The target is a two-component response regulator protein from Rhizobium: MQRPFSFAGRFYLIVEDEYLAASSMVMALEDAGAEVAGPVSNVAGALKLVSERASKFEAAILDINLRGTMAHPAAERLAEEGIPFVVVTGYDCGSVPEPFSMMPCLNKPCDEQELLTVLAGLPVRRRPGLHRSI

The starting design is a 72-residue minibinder: SEAQREFLAVRARHGELFGQARASSKRDRALRDALWAEMRVLSARLEELMDEILEEEARFGGNFRANLPPFN

Modelled complex:
Amino acid sequence: MQRPFSFAGRFYLIVEDEYLAASSMVMALEDAGAEVAGPVSNVAGALKLVSERASKFEAAILDINLRGTMAHPAAERLAEEGIPFVVVTGYDCGSVPEPFSMMPCLNKPCDEQELLTVLAGLPVRRRPGLHRSI
Amino acid sequence: SEAQREFLAVRARHGELFGQARASSKRDRALRDALWAEMRVLSARLEELMDEILEEEARFGGNFRANLPPFN
């Protein structure tokens, strides 16, 4: 029997500009025991939080439908920091552009269980203290 | 417009409940369930109002959604 995944003590970033989607995702994660940074509504906010707390994030939820800004810079920075992420979109996941098409994807509105299941399946972030600069 | 004013008022109420839910003890499940239930009602109203506002903008112009402050 595999160990059940636990959200307790894990730290997540939500990048989402639609209030209802953002609040729904926060409630789902916090009810599961996670901590949530943000939510932030734009790329600049996401980059700021990543710059401040990159080592703390277990993963991120990234909406590609941010008003006035494509999410590419946030995705690029998350990849640089080794932070896994899931893409959320109000469009069909089959039509998301690269590089987002290579990531796990959810359609909005996200079912609570579906969101938690996908996040639990993301690659394990390298643990703080195990990632050593040689 | 009146839809815009109501949207902001309902959003403010939803945000108040959201803050209470985030601050509440997970042990008080009855309070959390009640907050969630009311938030779902307000969410449905917000969707209704946004549809109305977007229809107004399609006909008469406007940038309400684009100028909406994030999460306050």
């Amino acid at each position: 029997m595999q160990r059940p995944f636990s959200f307790a003590g894990r730290f997540y970033l939500i990048v989402e500009d639609e209030y209802l989607a953002a609040s729904s995702m926060v409630m789902a994660l916090e009810d599961a025991g996670a901590e949530v940074a943000g939510p932030v509504s734009n790329v600049a906010g996401a980059l700021k939080l990543v710059s401040e707390r990159a080592s703390k994030f277990e993963a991120a939820i990234l909406d590609i439908n941010l008003r006035g800004t494509m999410a590419h810079p946030a995705a690029e920075r998350l990849a640089e920091e080794g932070i896994p992420f899931v893409v959320v979109t109000g469009y069909d996941c089959g039509s998301v552009p690269e590089p987002f098409s290579m990531m796990p994807c959810l359609n909005k509105p996200c079912d609570e269980q579906e969101l938690l299941t996908v996040l639990a399946g993301l690659p394990v972030r390298r643990r703080p203290g195990l990632h050593r600069s040689i | 417009s009146e839809a815009q004013r109501e949207f902001l008022a309902v959003r403010a109420r939803h945000g108040e409940l959201f803050g209470q839910a985030r601050a509440s003890s997970k042990r008080d499940r009855a309070l959390r369930d009640a907050l969630w239930a009311e938030m779902r009602v307000l969410s449905a109203r917000l969707e209704e109002l946004m549809d109305e506002i977007l229809e107004e903008e399609a006909r008469f112009g406007g940038n309400f959604r684009a100028n909406l402050p994030p999460f306050n």

The site centres on a helical face of the target, running from Tyr19 and Leu20 past nonpolar Val26 and Met27 to acidic Glu30 and Asp31, with loop residues Pro39 and Ser41 alongside. The binder meets it with two helices and a loop. All structures and binding outcomes here are computed predictions, not laboratory measurements. Each round mutates the baseline, the best binder so far.

Round 1 changes arginine 22 to aspartate, leucine 46 to valine and alanine 66 to leucine. The predicted complex is far looser than with the baseline. Arg22, in helix 1, normally lies against target Val26 and forms a salt bridge with Glu30, while binder Leu46 meets target Leu20. The mutant cannot be placed reliably. Aspartate may repel Glu30, but its effect is not isolated.

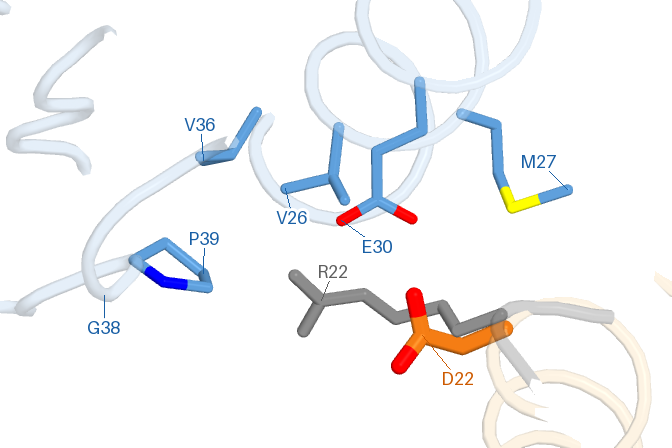
Arginine 22 to aspartate, overlaid on the baseline pose, with the old side chain gray, the new one orange and target residues including Val26 and Glu30 blue. Throughout, dashed lines are the polar contacts of just the one model drawn; the text goes by what most predictions agree on, which may be fewer bonds.

In round 2, introducing arginine 22 to asparagine is predicted to lower binding sharply. No dependable pose emerges. Asparagine is neutral, so losing arginine's reach and charge appears damaging even without repulsion.

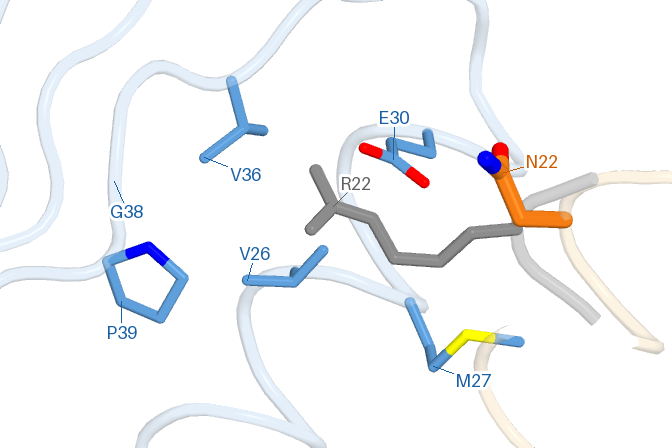
Arginine 22 to asparagine, overlaid near target Val26 and Glu30.

For phenylalanine 18 to leucine, in round 3, the modelled interface is about as good as the baseline's. In helix 1, Phe18 covers target Ser23, Val26 and Met27, whereas leucine reaches only Ser23. A smaller hydrophobic residue seems adequate, but it is not adopted.

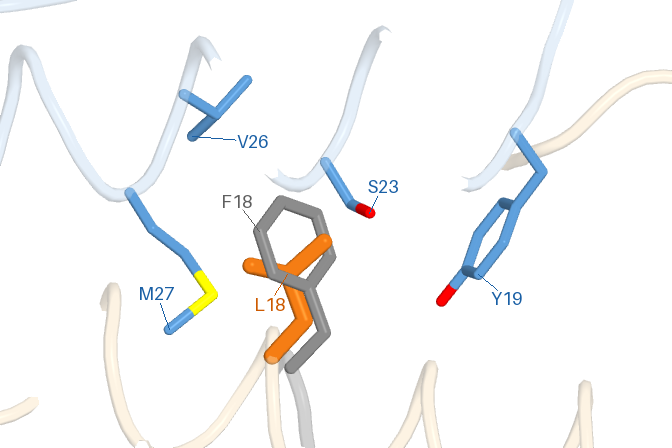
Phenylalanine 18 to leucine beside target Ser23, Val26 and Met27.

The round 4 mutant, with phenylalanine 18 to asparagine, alanine 21 to glycine and phenylalanine 71 to valine, is expected to bind far less avidly. In the baseline, Ala21 joins Phe18 against target Met27, and loop residue Phe71 rests on target Glu18, Tyr19, Ala22, Pro39 and Ser41. All three mutations remove nonpolar surface, which may explain why no clear binding mode remains.

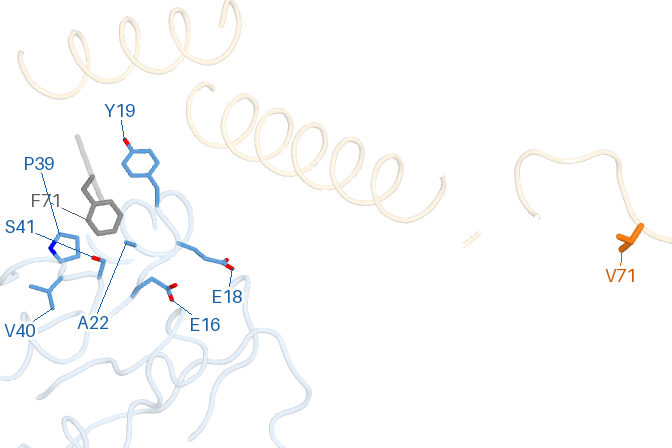
Phenylalanine 71 to valine, overlaid near target Tyr19, Ala22 and Pro39.

With phenylalanine 18 to asparagine alone, in round 5, the predicted complex is far looser. Its geometry is uncertain. Leucine is similar in size to asparagine yet tolerated, so polarity beside target Val26 and Met27 is the probable problem.

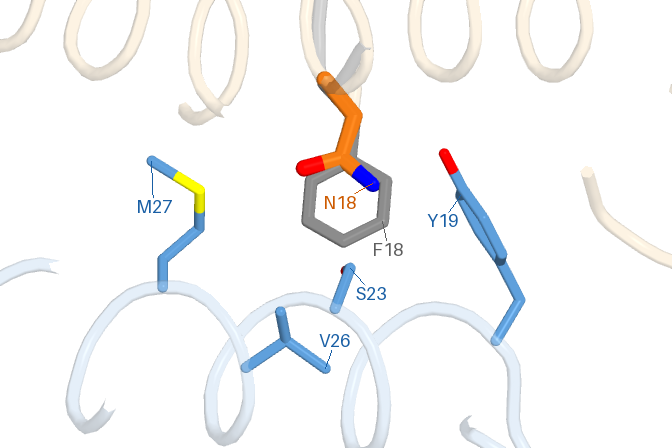
Phenylalanine 18 to asparagine, overlaid near target Ser23, Val26 and Met27.

Introducing arginine 22 to serine and alanine 66 to leucine in round 6 is expected to lower binding greatly. The binder finds no trustworthy position. Loop residue Ala66 only grazes target Arg67 in the baseline, so round 2 makes the loss of Arg22 the likelier cause.

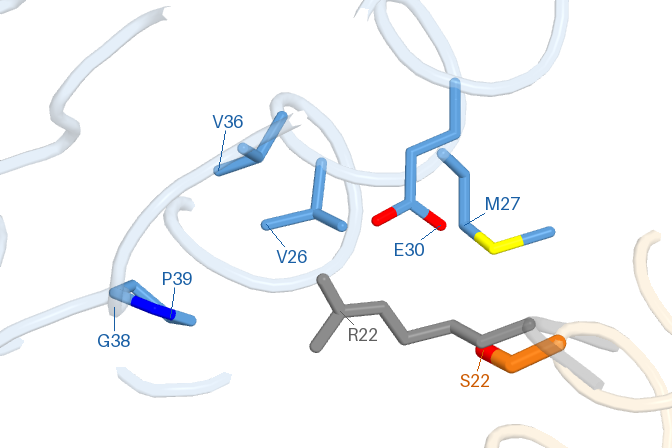
Arginine 22 to serine, overlaid near target Val26 and Glu30.

For glutamine 20 to arginine, in round 7, the computed interface is roughly equal to the baseline's. Neither side chain at this helix 1 position steadily touches the target. Elsewhere, binder Ala21 and Arg32 lose contact with target Met27 and Asp31, respectively, at no evident cost. The mutation is not kept.

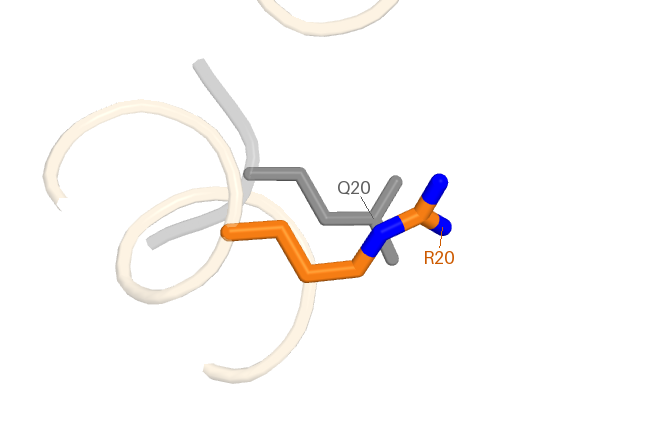
Glutamine 20 to arginine, with no target residue near enough to draw.

The arginine 22 to lysine mutant of round 8 is predicted to bind less avidly. Its placement is unreliable, although lysine keeps the positive charge that complements target Glu30. Arginine's broad guanidinium group, with its several hydrogen bond donors, probably matters too.

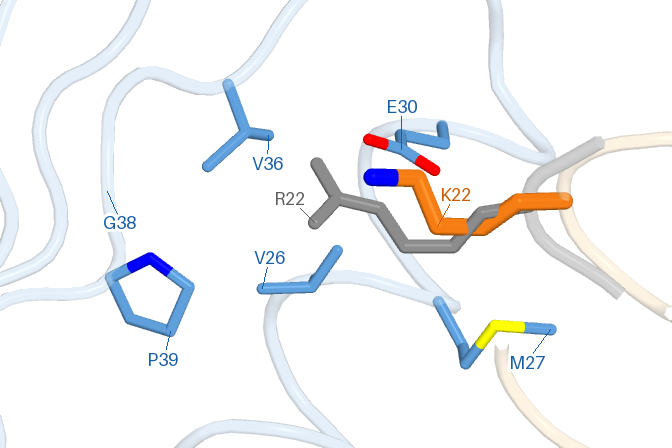
Arginine 22 to lysine, overlaid near target Glu30, Val36 and Gly38.

Round 9 combines histidine 14 to isoleucine, leucine 46 to phenylalanine and phenylalanine 71 to aspartate. The modelled complex is looser and has no well-defined arrangement. Isoleucine cannot reproduce His14's side-chain hydrogen bonding to target Tyr19, phenylalanine may crowd target Leu20, and aspartate puts negative charge near target Glu18. Any of these could contribute, and the starting design remains the baseline.

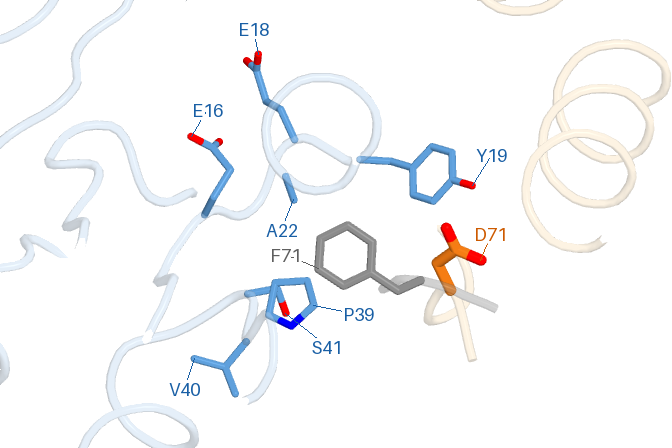
Phenylalanine 71 to aspartate, overlaid near target Glu18, Tyr19 and Pro39.

In round 10, introducing arginine 11 to leucine and tryptophan 36 to lysine is predicted to raise binding. Leu11 lies against target Tyr19 as arginine did. In helix 2, Lys36 preserves tryptophan's contact with target Met27 and adds a salt bridge to Asp31, plausibly because its hydrocarbon stem and charged tip suit those two neighbours. Both mutations enter the baseline.

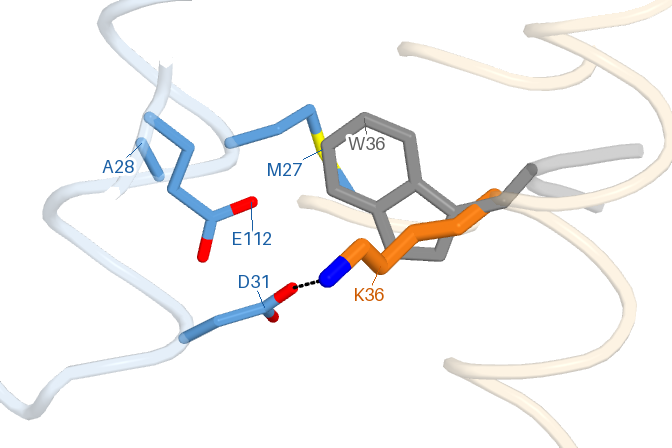
Tryptophan 36 to lysine beside target Met27 and Asp31.

For round 11, with glycine 15 to isoleucine, serine 25 to leucine and arginine 29 to proline, the predicted interface is better than the baseline's. Ile15 retains a backbone hydrogen bond to target Tyr19 and adds side-chain packing there. Leu25 newly reaches target Glu30, while position 29 still makes no steady contact. Binder Arg32 also gains contact with target Met27 and a salt bridge to Glu30. Fuller packing may explain the gain, though individual contributions are unresolved. All three carry forward.

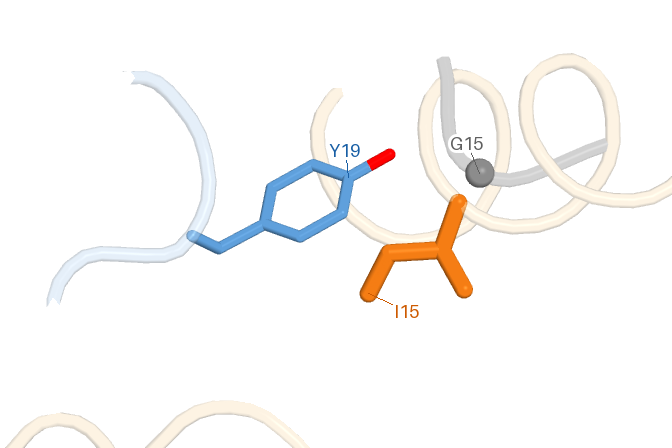
Glycine 15 to isoleucine beside target Tyr19.

The round 12 mutant, reverting leucine 11 to arginine, is expected to bind more avidly and becomes the baseline. Arg11 only brushes target Tyr19, where leucine packed, and binder Phe71 gains contact with target Asp17. These shifts do not clearly explain the result. It does suggest that Lys36 drove the gain in round 10.

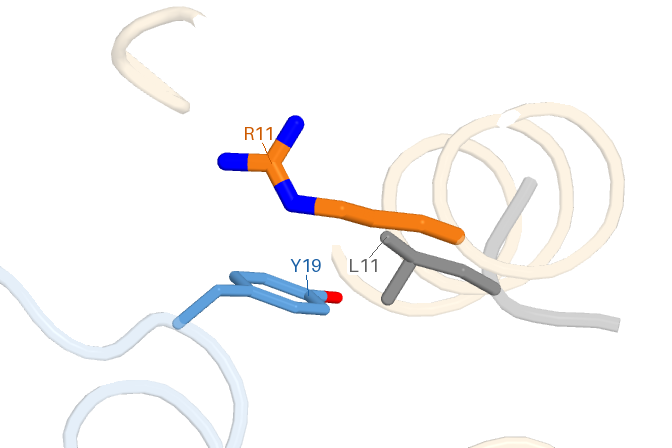
Leucine 11 to arginine beside target Tyr19.

With arginine 22 to leucine and proline 70 to alanine, in round 13, the predicted complex is far looser. No credible pose is found. In this baseline, Arg22 both pairs with target Glu30 and donates hydrogen bonds to the target backbone at Val36 and Gly38. Leucine's side chain can do neither, which probably outweighs the loss of Pro70's marginal contacts.

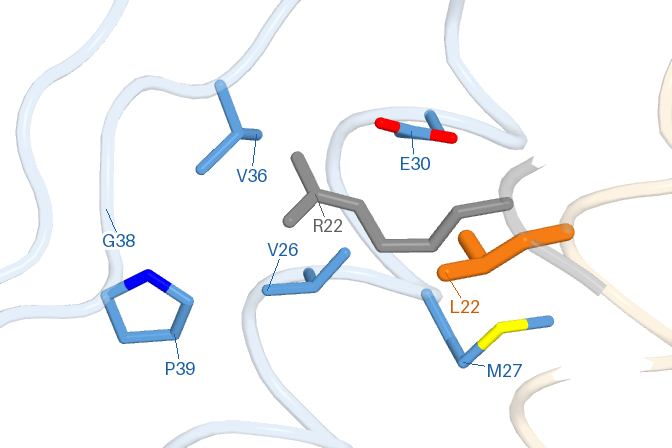
Arginine 22 to leucine near target Glu30, Val36 and Gly38.

Introducing isoleucine 15 to lysine and proline 70 to leucine in round 14 is predicted to lower binding steeply. Lys15 keeps the contacts with target Tyr19, and Leu70 lies against target Asp17, Ser41 and Arg67, making more contact than proline. However, binder Arg22 loses both hydrogen bonds to the target backbone, and Phe71 leaves Asp17. Either mutation may shift how the binder sits, and neither is kept.

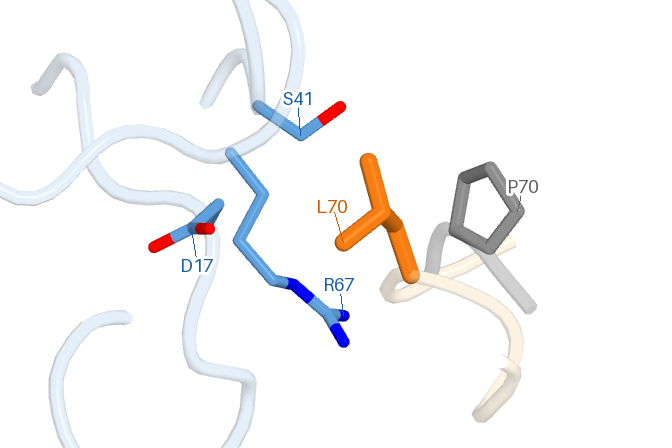
Proline 70 to leucine beside target Asp17, Ser41 and Arg67.

For round 15, with isoleucine 15 to tryptophan, arginine 32 to glutamate and phenylalanine 71 to leucine, the computed interface is far worse. Trp15 still meets target Tyr19, but Glu32 trades salt bridges with target Glu30 and Asp31 for a like charge beside Asp31. Leu71 retains only Tyr19 from phenylalanine's broad footprint. Repulsion and lost packing are both plausible causes, and the baseline stands.

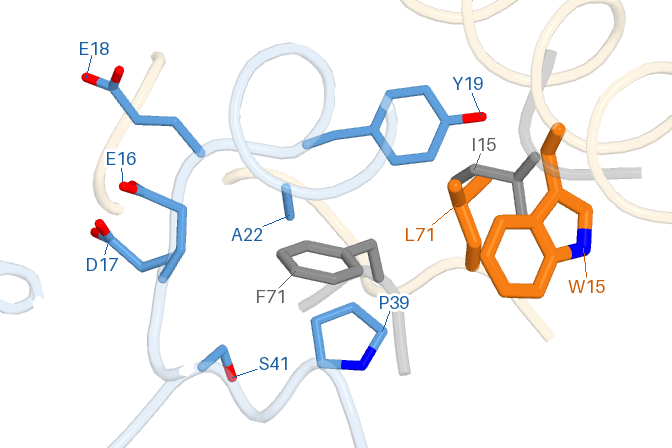
Phenylalanine 71 to leucine and isoleucine 15 to tryptophan, with target Tyr19, Ala22 and Pro39.

The round 16 mutant, with phenylalanine 18 to tyrosine and lysine 36 to asparagine, is expected to bind far less avidly. Tyr18 keeps phenylalanine's partners, while Asn36 replaces the salt bridge to target Asp31 with a hydrogen bond. Binder Arg22 loses its packing against target Glu30 and its bonds to Val36 and Gly38. New contacts, including a salt bridge from binder Arg40 to target Glu112, apparently fail to compensate. Neither mutation can be blamed alone.

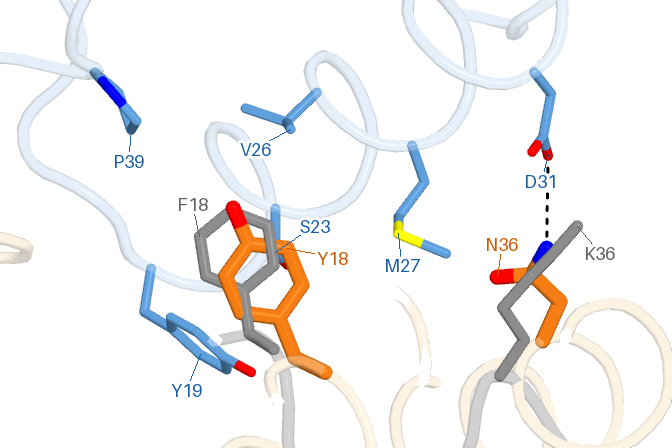
Phenylalanine 18 to tyrosine and lysine 36 to asparagine, with target Val26, Met27 and Asp31.

The best design comes from round 12 and is predicted to bind far better than the start, with a confidently modelled interface. It carries Ile15, Leu25, Pro29 and Lys36: SEAQREFLAVRARHIELFGQARASLKRDPALRDALKAEMRVLSARLEELMDEILEEEARFGGNFRANLPPFN

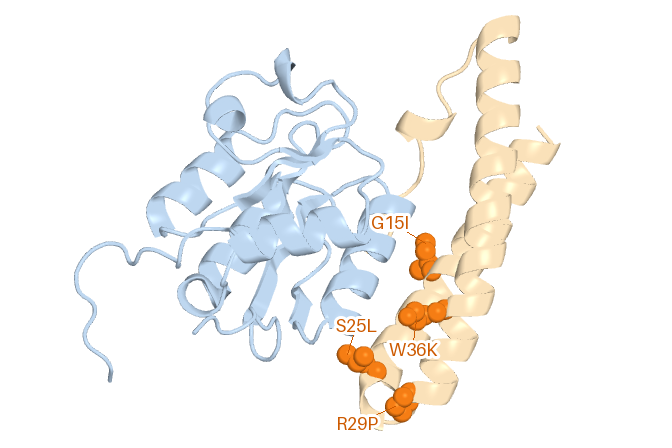
The final complex, with the target pale blue, the binder pale orange and side chains that differ from the start as orange spheres.

The predictions favor a binder that covers the target's nonpolar surface and brings positive charge to its acidic edge. Binder position 22 calls for arginine, which reaches both target Glu30 and the nearby backbone, and even lysine falls short. Position 18 suits a hydrophobic side chain, either phenylalanine or leucine. Evidence from combined mutations also supports binder Arg32 and Lys36 facing target Glu30 and Asp31, binder His14, Ile15 and Phe71 around target Tyr19, and leucines at binder positions 25 and 46. At position 11, arginine is preferred to leucine.

The predictions disfavor replacing Arg22 or putting asparagine at position 18. Less certainly, they argue against acidic residues near the target's carboxylates, smaller side chains at position 71, and new contacts gained at the expense of Arg22's hydrogen bonds.